# Design review: a nanobody against UPF0235 protein C0630_08145

The target is UPF0235 protein C0630_08145 from Gammaproteobacteria, and the sequence used here may be one domain of it. The site is a patch of strands and loops, formed mainly by the start of the chain and its C-terminal tail. The binder is a 123-residue nanobody, numbered sequentially along the chain rather than by an antibody scheme.

Target sequence: MAILSTDWYRWEGDDLLLRLRVQPRAGRDQFVGPYGDQYKVRITAPPVEGKANEHLLRFLAKAFGVSREQVSLISGDSCKNKGFRIQGPRKFPISLTKP

Starting nanobody: QVQLQESGGGLVQPGGSLRLSCAASGDFSSIDVVGWYRQAPGHQRELVAVKLRSGKELYTESVKGRFTISRDNARKMVYLQMNSLKPEDTAVYYCNAQRPLRGVSIFSSELYWGQGTQVTVSS

The two are predicted to dock like this:
């Protein structure tokens, strides 16, 4: 039976789209878990928009086993609710868990 | 619409094998991503394997090399071949299919889920 479910991630072709809730100034970079229709992530970067975004791009690239150019911010440039595109992920750093 | 029905679960000894089947009905040709997820008691549902539009297969680390996802478009079937089963693989396994949506939100899609099939690997 088909049920419409969570939208914190989806596939678009070979790309992974993620909806993240970002918590800056954490002790370490960490995927925390599902948070409503988002996935909560903690990062060490300060809550300065440009620094947090660049830190996230590098963190996600390493975590999903792709180059920095394969990760792009696609929404939420200036807020804690951010959308990312990961082109051709090679790793799943978490067991993309569902509620 | 697409409807999914899993089968092939059961009780198996460690080291054994099972082949899960997922029969799709409806417009399967519009589905570009298929996958298998599992949920153990006390855990959240997790991705096991996905087969992308290009045919690329991705697996969670704990099953890599042991599980194989496949898709038969003519028969409207998705399979998960599970070899070298471990007690840790005990879970309900769910078939998943995704149809992309256009002109809504970049995070909008139609996800279809089966009802699940139990796999139990006795220790």
């Amino acid at each position: 039976m088909a049920i419409l479910s969570t939208d914190w991630y989806r596939w678009e072709g070979d790309d992974l789209l993620l909806r993240l809730r970002v918590q800056p100034r954490a002790g370490r970079d960490q995927f925390v878990g599902p948070y409503g229709d988002q996935y909560k992530v903690r990062i060490t970067a300060p809550p300065v928009e440009g620094k947090a975004n660049e830190h996230l791009l590098r963190f996600l690239a390493k975590a999903f086993g792709v180059s920095r150019e394969q990760v792009s911010l696609i929404s939420g440039d200036s807020c804690k609710n951010k959308g990312f595109r990961i082109q051709g992920p090679r790793k799943f750093p978490i067991s993309l868990t569902k509620p | 619409q697409v409807q999914l029905q899993e089968s092939g679960g059961g009780l198996v000894q460690p080291g054994g094998s099972l082949r899960l089947s997922c029969a799709a009905s409806g417009d399967f040709s519009s589905i570009d991503v298929v996958g298998w997820y599992r949920q153990a008691p006390g855990h959240q549902r997790e991705l096991v394997a996905v087969k992308l539009r290009s045919g690329k297969e991705l697996y969670t680390e704990s099953v890599k090399g042991r599980f194989t996802i496949s898709r038969d478009n003519a028969r409207k079937m998705v399979y998960l071949q599970m070899n070298s089963l471990k007690p840790e693989d005990t879970a309900v396994y769910y078939c998943n299919a995704q149809r992309p949506l256009r002109g809504v939100s970049i995070f909008s899609s139609e996800l279809y889920w089966g009802q699940g099939t139990q796999v139990t690997v006795s220790s």

In the starting design, side chains from all three CDRs gather around target Trp11. CDR2 also meets target Asp14, CDR3 reaches from the target's N-terminus across to Leu17, Arg19 and Ile74, and the framework lies along the target's tail from Phe92 to Lys98.

Every structure and effect described here is computed, not measured. A script chooses the edits, and each round is built on and compared with the current lead, the best design up to that point.

## The CDR2 edge and the CDR3 tip

Round 1 makes K56R/I106L/F107I, which in terms of predicted binding is a large improvement over the starting design. In CDR2, Lys56 only grazes target Gly88 and Pro89, whereas Arg56 hydrogen-bonds to the backbone of both, despite the nearby positive charge of target Arg90. In CDR3, Leu106 keeps the backbone hydrogen bond to target Arg10 and the packing on Ile74, and adds Leu17. Ile107 gives up the broad footprint of Phe107 and rests on target Thr6 and Arg19.

Elsewhere, binder Tyr37 gains contact with target Lys98, Tyr112 with Met1, and the Arg53 backbone with Asp14. The gain cannot be divided among the edits, and all three carry forward as the current lead.

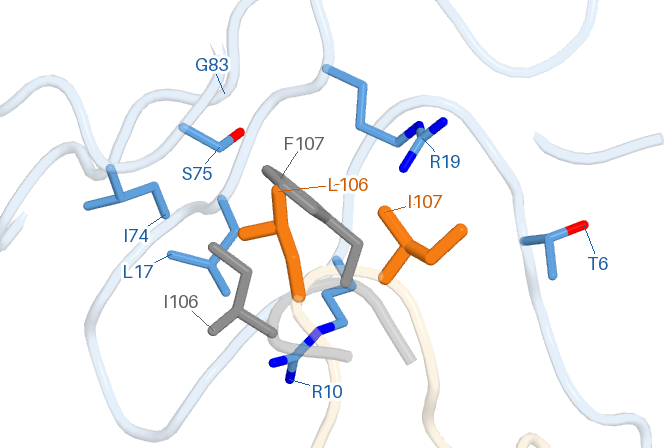
F107I and I106L near target Thr6, Arg10, Leu17, Arg19 and Ile74, with old side chains in gray, new ones in orange and target residues in blue. Throughout, dashed lines are the polar contacts of just the one model drawn; some don't hold up in repeat predictions, and the text doesn't count them.

Round 2 tries R53P in CDR2, and computed binding is essentially unaltered. Proline still packs on target Gly13 but, having no backbone NH, cannot donate a hydrogen bond, and the backbone link to Asp14 disappears. Binder Gln98 also stops packing on target Trp11. Neither that link nor the arginine side chain appears essential, but with nothing gained the lead keeps Arg53.

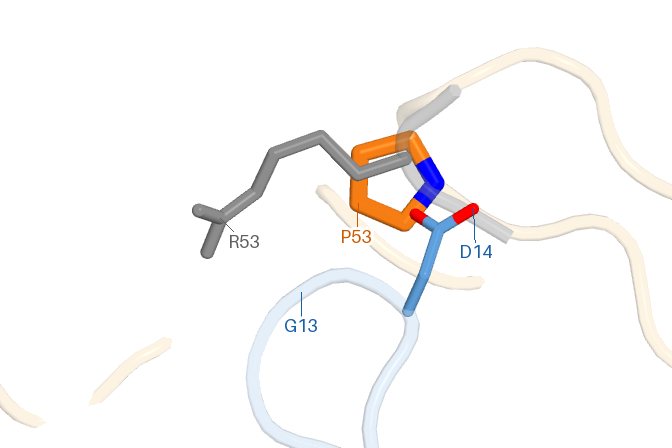
R53P beside target Gly13 and Asp14.

Round 3 brings R56N, and predicted affinity worsens sharply. The hydrogen bonds to target Gly88 and Pro89 vanish, leaving asparagine only brushing Asp14. Arginine probably suits this spot because it carries its donors on a side chain long enough to reach that loop's carbonyls. Shedding the like charge next to target Arg90 does not compensate.

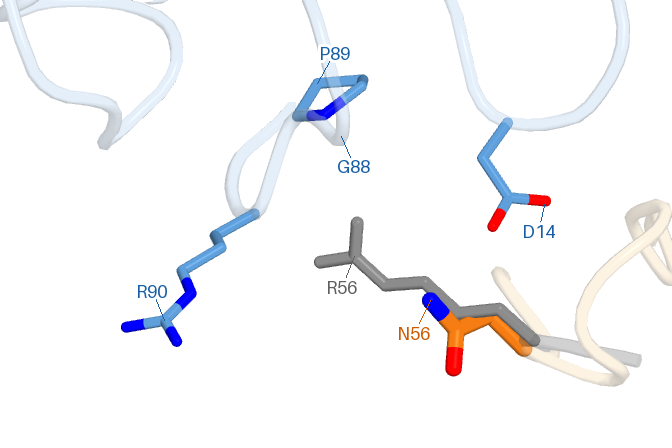
R56N with target Asp14, Gly88, Pro89 and Arg90.

Round 4 makes S105R in CDR3, and modelled binding moves far downward. Ser105 is in only marginal contact with target Arg10, and arginine finds no stable partner. The losses lie elsewhere, in the backbone hydrogen bonds from binder Leu106 to target Arg10, Ser109 to Ser5, and Arg45 to Lys98. This suggests that serine matters through the shape of the loop more than through direct contact.

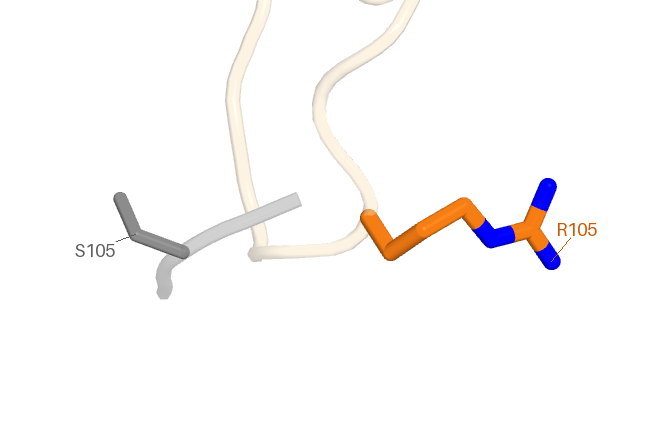
S105R, with the old binder laid onto the new pose and no target residue close enough to draw.

Round 5 combines R53Y/S105T/L106S, a large step backward in predicted binding. Tyr53 keeps only the packing on target Gly13, and neither Thr105 nor Ser106 holds a steady contact. The pose shifts, and the framework loses its backbone bonds to target Leu96 and Lys98. A small polar serine is a poor substitute for leucine against target Leu17 and Ile74, though its share of the loss is unknown.

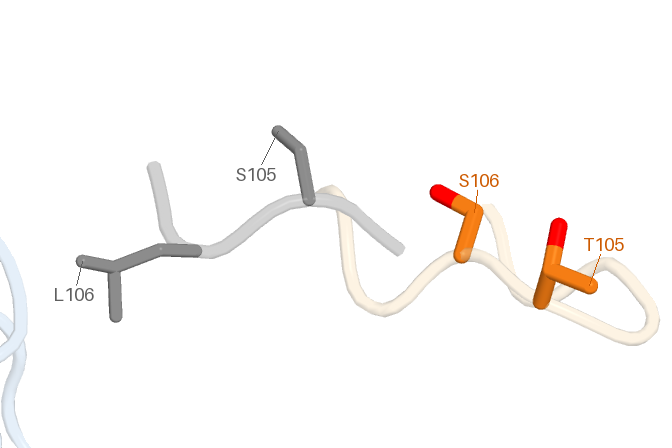
L106S and S105T, with the old binder laid onto the new pose and no target residue within drawing range.

## CDR2 around target Trp11 and Asp14

Round 6 tries S54N/R56L/L58W, and binding computes as much weaker. The model cannot place this variant with confidence, so only the lead's contacts can be read. There, Ser54 hydrogen-bonds to target Asp14, Arg56 bonds to the Gly88–Pro89 backbone, and Leu58 packs on Trp11 and Phe92. Leucine at 56 has no side-chain donor, and tryptophan may be too large at 58, but neither cause is isolated.

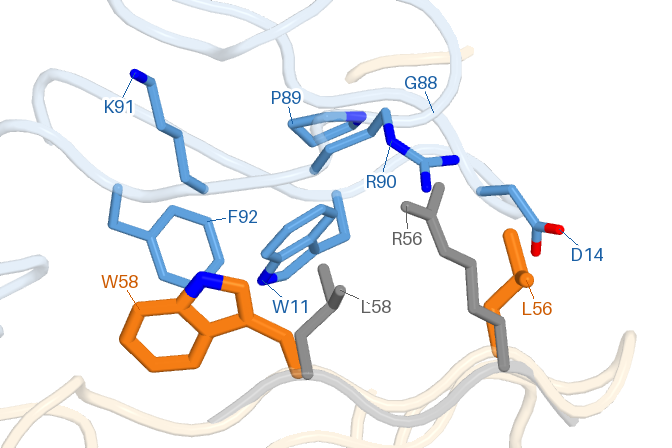
R56L and L58W near target Trp11, Gly88, Pro89 and Phe92, with the variant laid onto the earlier design's pose.

Round 7 introduces L52R, and expected affinity drops steeply. Leu52 packs on target Trp11 and Asp14 in the lead, while the arginine variant has no reliable pose. A positive charge beside Asp14 might look attractive, but it apparently cannot replace a compact nonpolar contact with the indole ring.

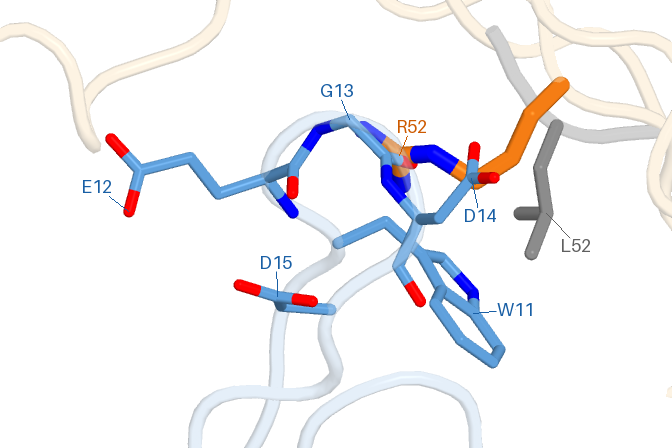
L52R near target Trp11, Glu12, Gly13 and Asp14, with the variant laid onto the earlier design's pose.

Round 8 makes L52D, and modelled binding moves a long way down. Again no trustworthy complex emerges. Aspartate would put a carboxylate against target Trp11 and close to the like-charged Asp14. Since both charges fare badly at position 52, the simplest inference is that it needs hydrophobic packing.

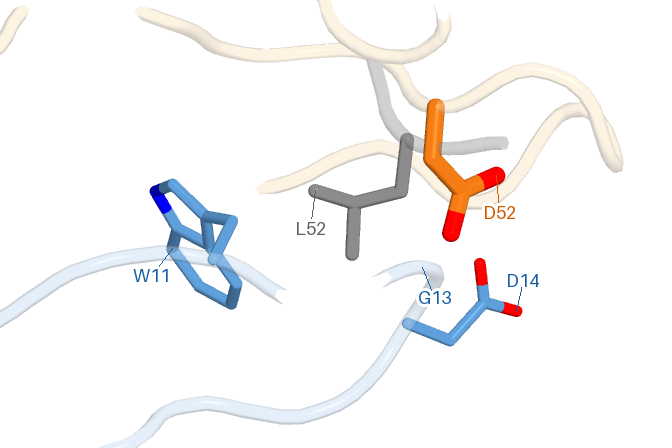
L52D near target Trp11, Gly13 and Asp14, with the variant laid onto the earlier design's pose.

## CDR3 along the target's N-terminus

Round 9 combines R53E/R56I/S109L, which predicted binding puts far behind the current lead. The binder's placement is too uncertain to give new contacts. Glu53 would bring negative charge near target Asp14, Ile56 cannot make the arginine's hydrogen bonds, and Leu109 adds bulk where Ser109 pairs backbone to backbone with target Ser5. Any of these could contribute.

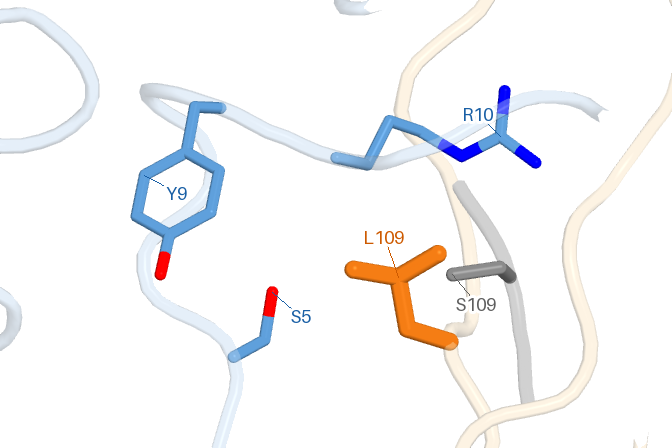
S109L with target Ser5, Tyr9 and Arg10.

Round 10 tries I107Y/S108I/Y112L, all in CDR3, and computed binding is much weaker. Tyr107 trades target Thr6 and Arg19 for Leu17. Ile108, like the serine before it, hardly reaches target Ser5 and Arg10, so its extra hydrophobic surface buys little. Leu112 keeps target Ala2 but loses Met1, and the Arg53 backbone bond to target Asp14 also goes. Thinner coverage of the N-terminal stretch may be part of the cost.

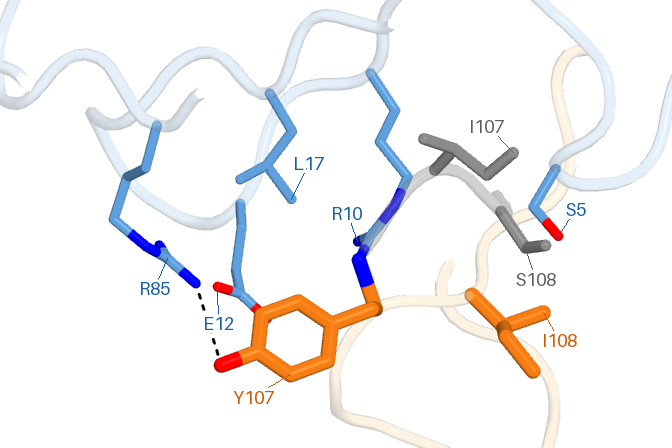
I107Y and S108I near target Ser5, Arg10 and Leu17, with the old binder laid onto the new pose.

Round 11 brings R56Q/S105D/L111V, and predicted affinity is greatly reduced. Gln56 retains the bond to target Pro89 but not Gly88, and Asp105 has no lasting contact. Val111 preserves the backbone pairing with target Ile3 but, one carbon shorter than leucine, no longer packs on Ser5 and Lys98. The framework also loses contacts with target Leu96 and Lys98, so the setback has several possible sources.

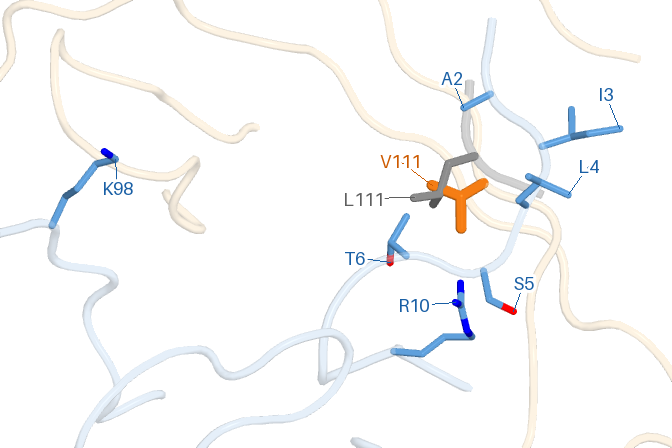
L111V with target Ile3, Ser5 and Lys98.

## CDR1 against target Trp11

Round 12 makes V33N, and modelled binding falls far below the lead's. Val33 is one of the nonpolar side chains packed on target Trp11, and with asparagine the model settles on no dependable pose. An amide is probably costly to bury against the ring without a hydrogen-bond partner.

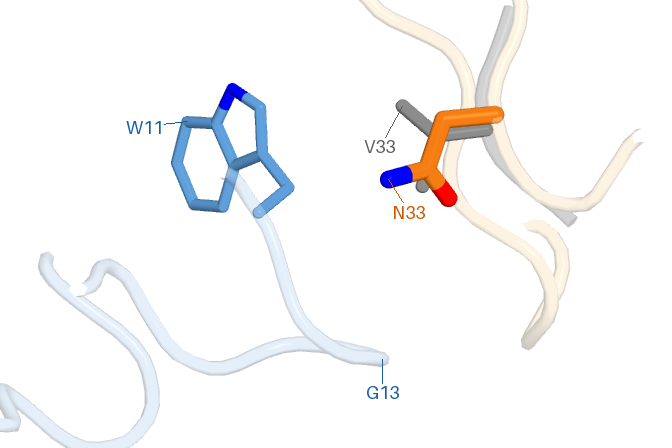
V33N beside target Trp11 and Gly13.

Round 13 tries V33D, a major step backward in predicted binding. This variant also lacks a credible pose. A carboxylate is generally even harder to strip of water than an amide. Together, the two substitutions suggest that polarity itself is unwelcome on this side of target Trp11.

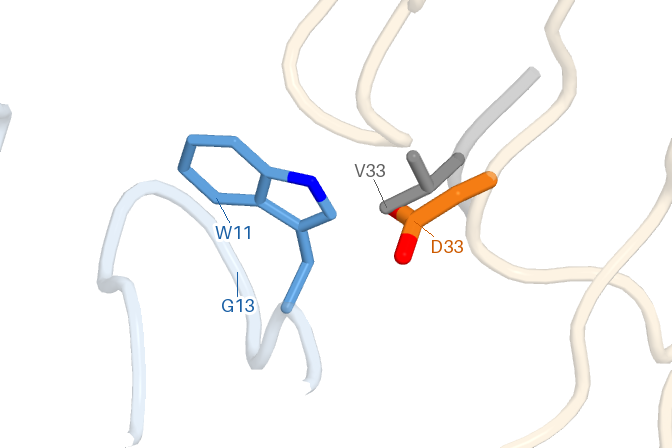
V33D beside target Trp11 and Gly13.

## CDR3 and its neighbors across the interface

Round 14 introduces S108D, and binding is computed to be far weaker. Where serine only skims target Ser5 and Arg10, aspartate forms a salt bridge with Arg19. At the same time, binder Leu111 loses its backbone pairing with target Ile3, and Tyr112 leaves Ala2. The new ion pair seems to come at the expense of CDR3's alignment with the target's first strand.

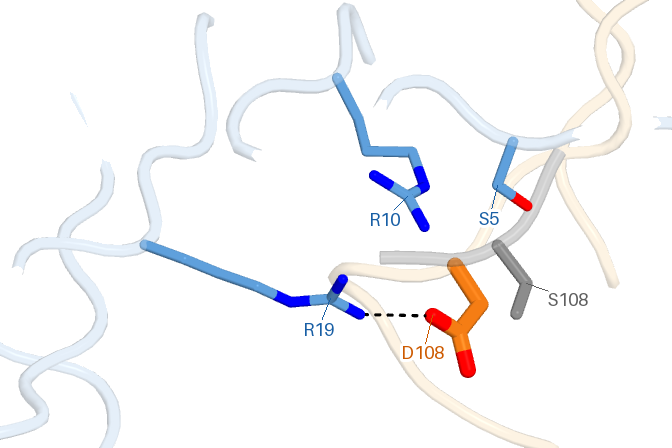
S108D with target Ser5, Arg10 and Arg19.

Round 15 combines V50D/Y59E/L111D, and expected affinity worsens greatly. No well-defined complex is predicted. In the lead, Val50 packs on target Trp11, Tyr59 lightly touches Phe92, and Leu111 packs on Ser5 and Lys98. Turning all three into acids probably sacrifices nonpolar packing, and the chance to pair with target Lys98 does not rescue the design.

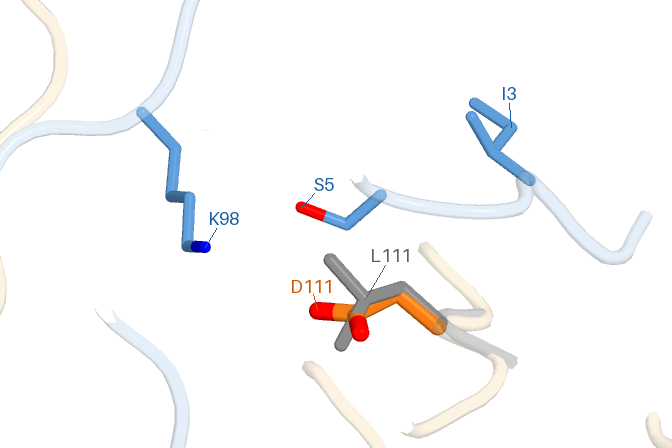
L111D near target Ile3, Ser5 and Lys98, with the variant laid onto the earlier design's pose.

Round 16 tries S105V/I107F/S108T, and modelled binding moves sharply downward. The restored Phe107 packs on target Leu17, Leu18 and Arg19 and makes a backbone hydrogen bond to Arg10. Val105 has no persistent contact, and Thr108 only brushes target Arg10. Meanwhile, framework residues Tyr37, Gln44 and Arg45 lose contacts with target Thr97 and Lys98. The phenylalanine looks well seated, and the loss cannot be pinned on it.

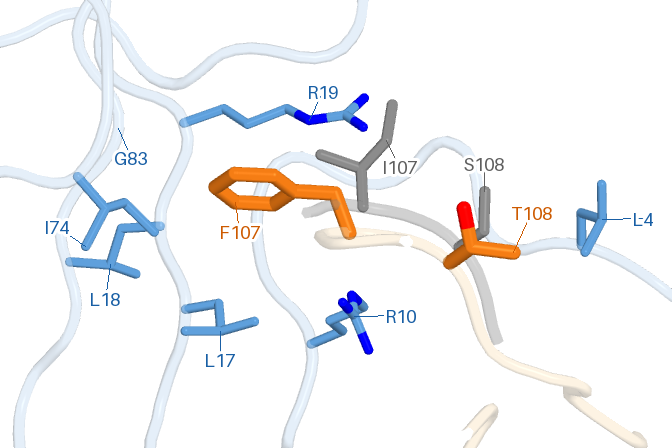
I107F and S108T with target Arg10, Leu17, Leu18, Arg19 and Ile74.

Round 17 makes S105T alone, which in terms of predicted binding is a large setback. Threonine adds just a methyl group and has no steady target contact. Binder Trp113 picks up target Leu4, but the same framework contacts with Thr97 and Lys98 disappear as in round 16. Every variant at 105 loses the backbone bond between binder Arg45 and target Lys98, which points to an indirect effect on how the nanobody sits. This edit alone could account for much of round 5's loss.

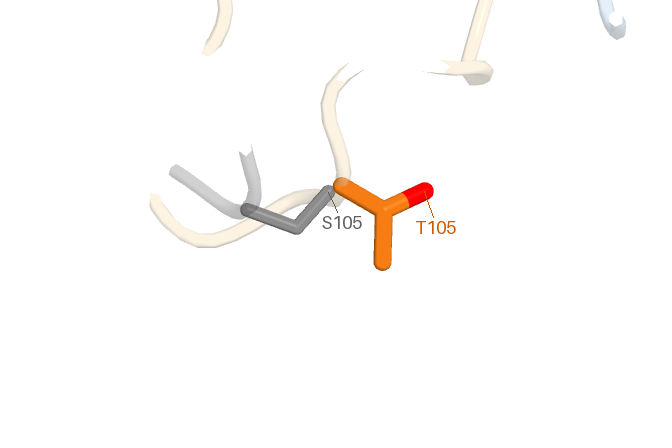
S105T, with no target residue near enough to draw.

Round 18 combines L52I/L101I/L111W, and computed binding is much weaker. The pose is unresolved even though all three side chains stay hydrophobic. In the lead, Leu52 rests on target Trp11 and Asp14, Leu101 on Leu4, and Leu111 on Ser5 and Lys98. Shape probably matters as well as hydrophobicity, though branching at 52 or 101 cannot be separated from bulk at 111.

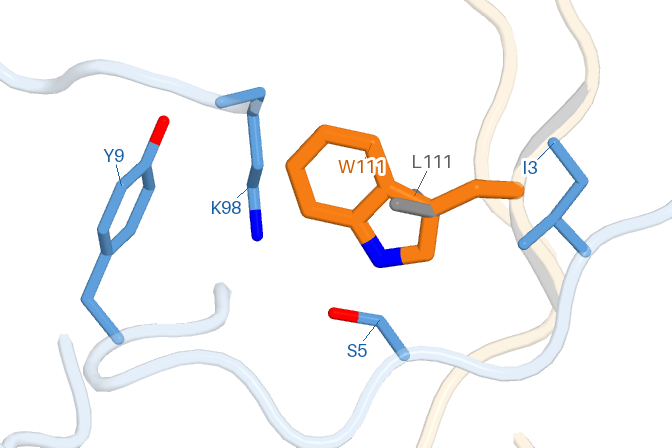
L111W near target Ile3, Ser5, Tyr9 and Lys98, with the variant laid onto the earlier design's pose.

Round 19 makes E57S in CDR2, and predicted affinity improves. Neither glutamate nor serine holds a steady contact with the target. A hydrogen bond appears elsewhere, between framework Gln44 and target Thr97, but the contacts do not explain how the edit produces the gain. Ser57 carries forward into the new lead.

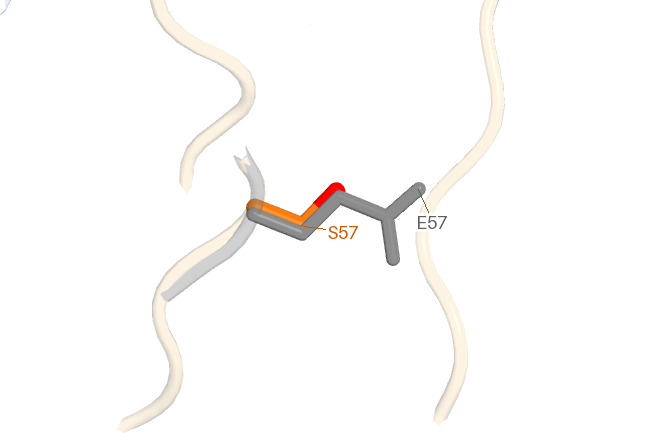
E57S, with no target residue close enough to be shown.

## The complex as a whole

The best design overall carries K56R/E57S/I106L/F107I. It is predicted to bind far better than the starting nanobody, and its interface is modelled with confidence.

Final nanobody: QVQLQESGGGLVQPGGSLRLSCAASGDFSSIDVVGWYRQAPGHQRELVAVKLRSGRSLYTESVKGRFTISRDNARKMVYLQMNSLKPEDTAVYYCNAQRPLRGVSLISSELYWGQGTQVTVSS

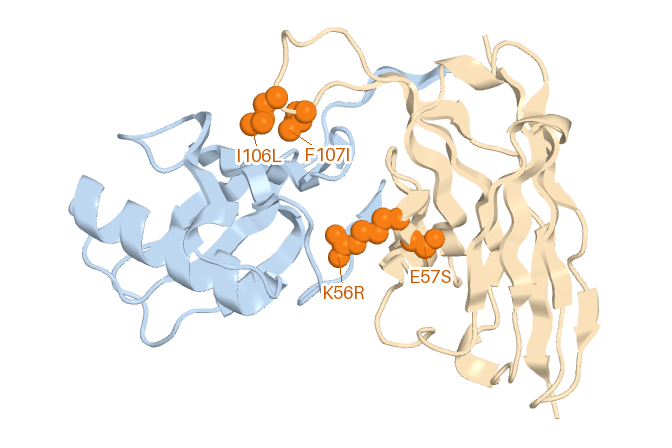
The whole final complex, with the target in pale blue, the binder in pale orange and the side chains that differ from the start as orange spheres.

## What this target wants

The predictions favor a compact nonpolar surround for target Trp11, supplied by binder Val33, Val50, Leu52 and Leu58. The evidence is clearest at 33 and 52, where single polar or charged substitutions leave no reliable pose. At the edge of this patch, they favor a long hydrogen-bond donor, Arg56, for the target's Gly88–Pro89 backbone, while Ser54 bonds to target Asp14. Position 53 tolerates proline, and serine is preferred to glutamate at 57.

In CDR3, the favored design has aliphatic Leu106 on target Leu17 and Ile74, Ile107 on Thr6 and Arg19, and Leu111 on Ser5 and Lys98, although none of these is tested alone. Serine is preferred at 105 and 108 despite making little contact. Backbone pairing runs along both ends of the target: binder Ser109 and Leu111 with target Ser5 and Ile3, and framework Arg45 and Leu47 with target Lys98 and Leu96.

The predictions argue against placing charge or polarity on target Trp11, shortening binder Arg56, enlarging Ser105 even slightly, or adding a salt bridge at the cost of that backbone pairing.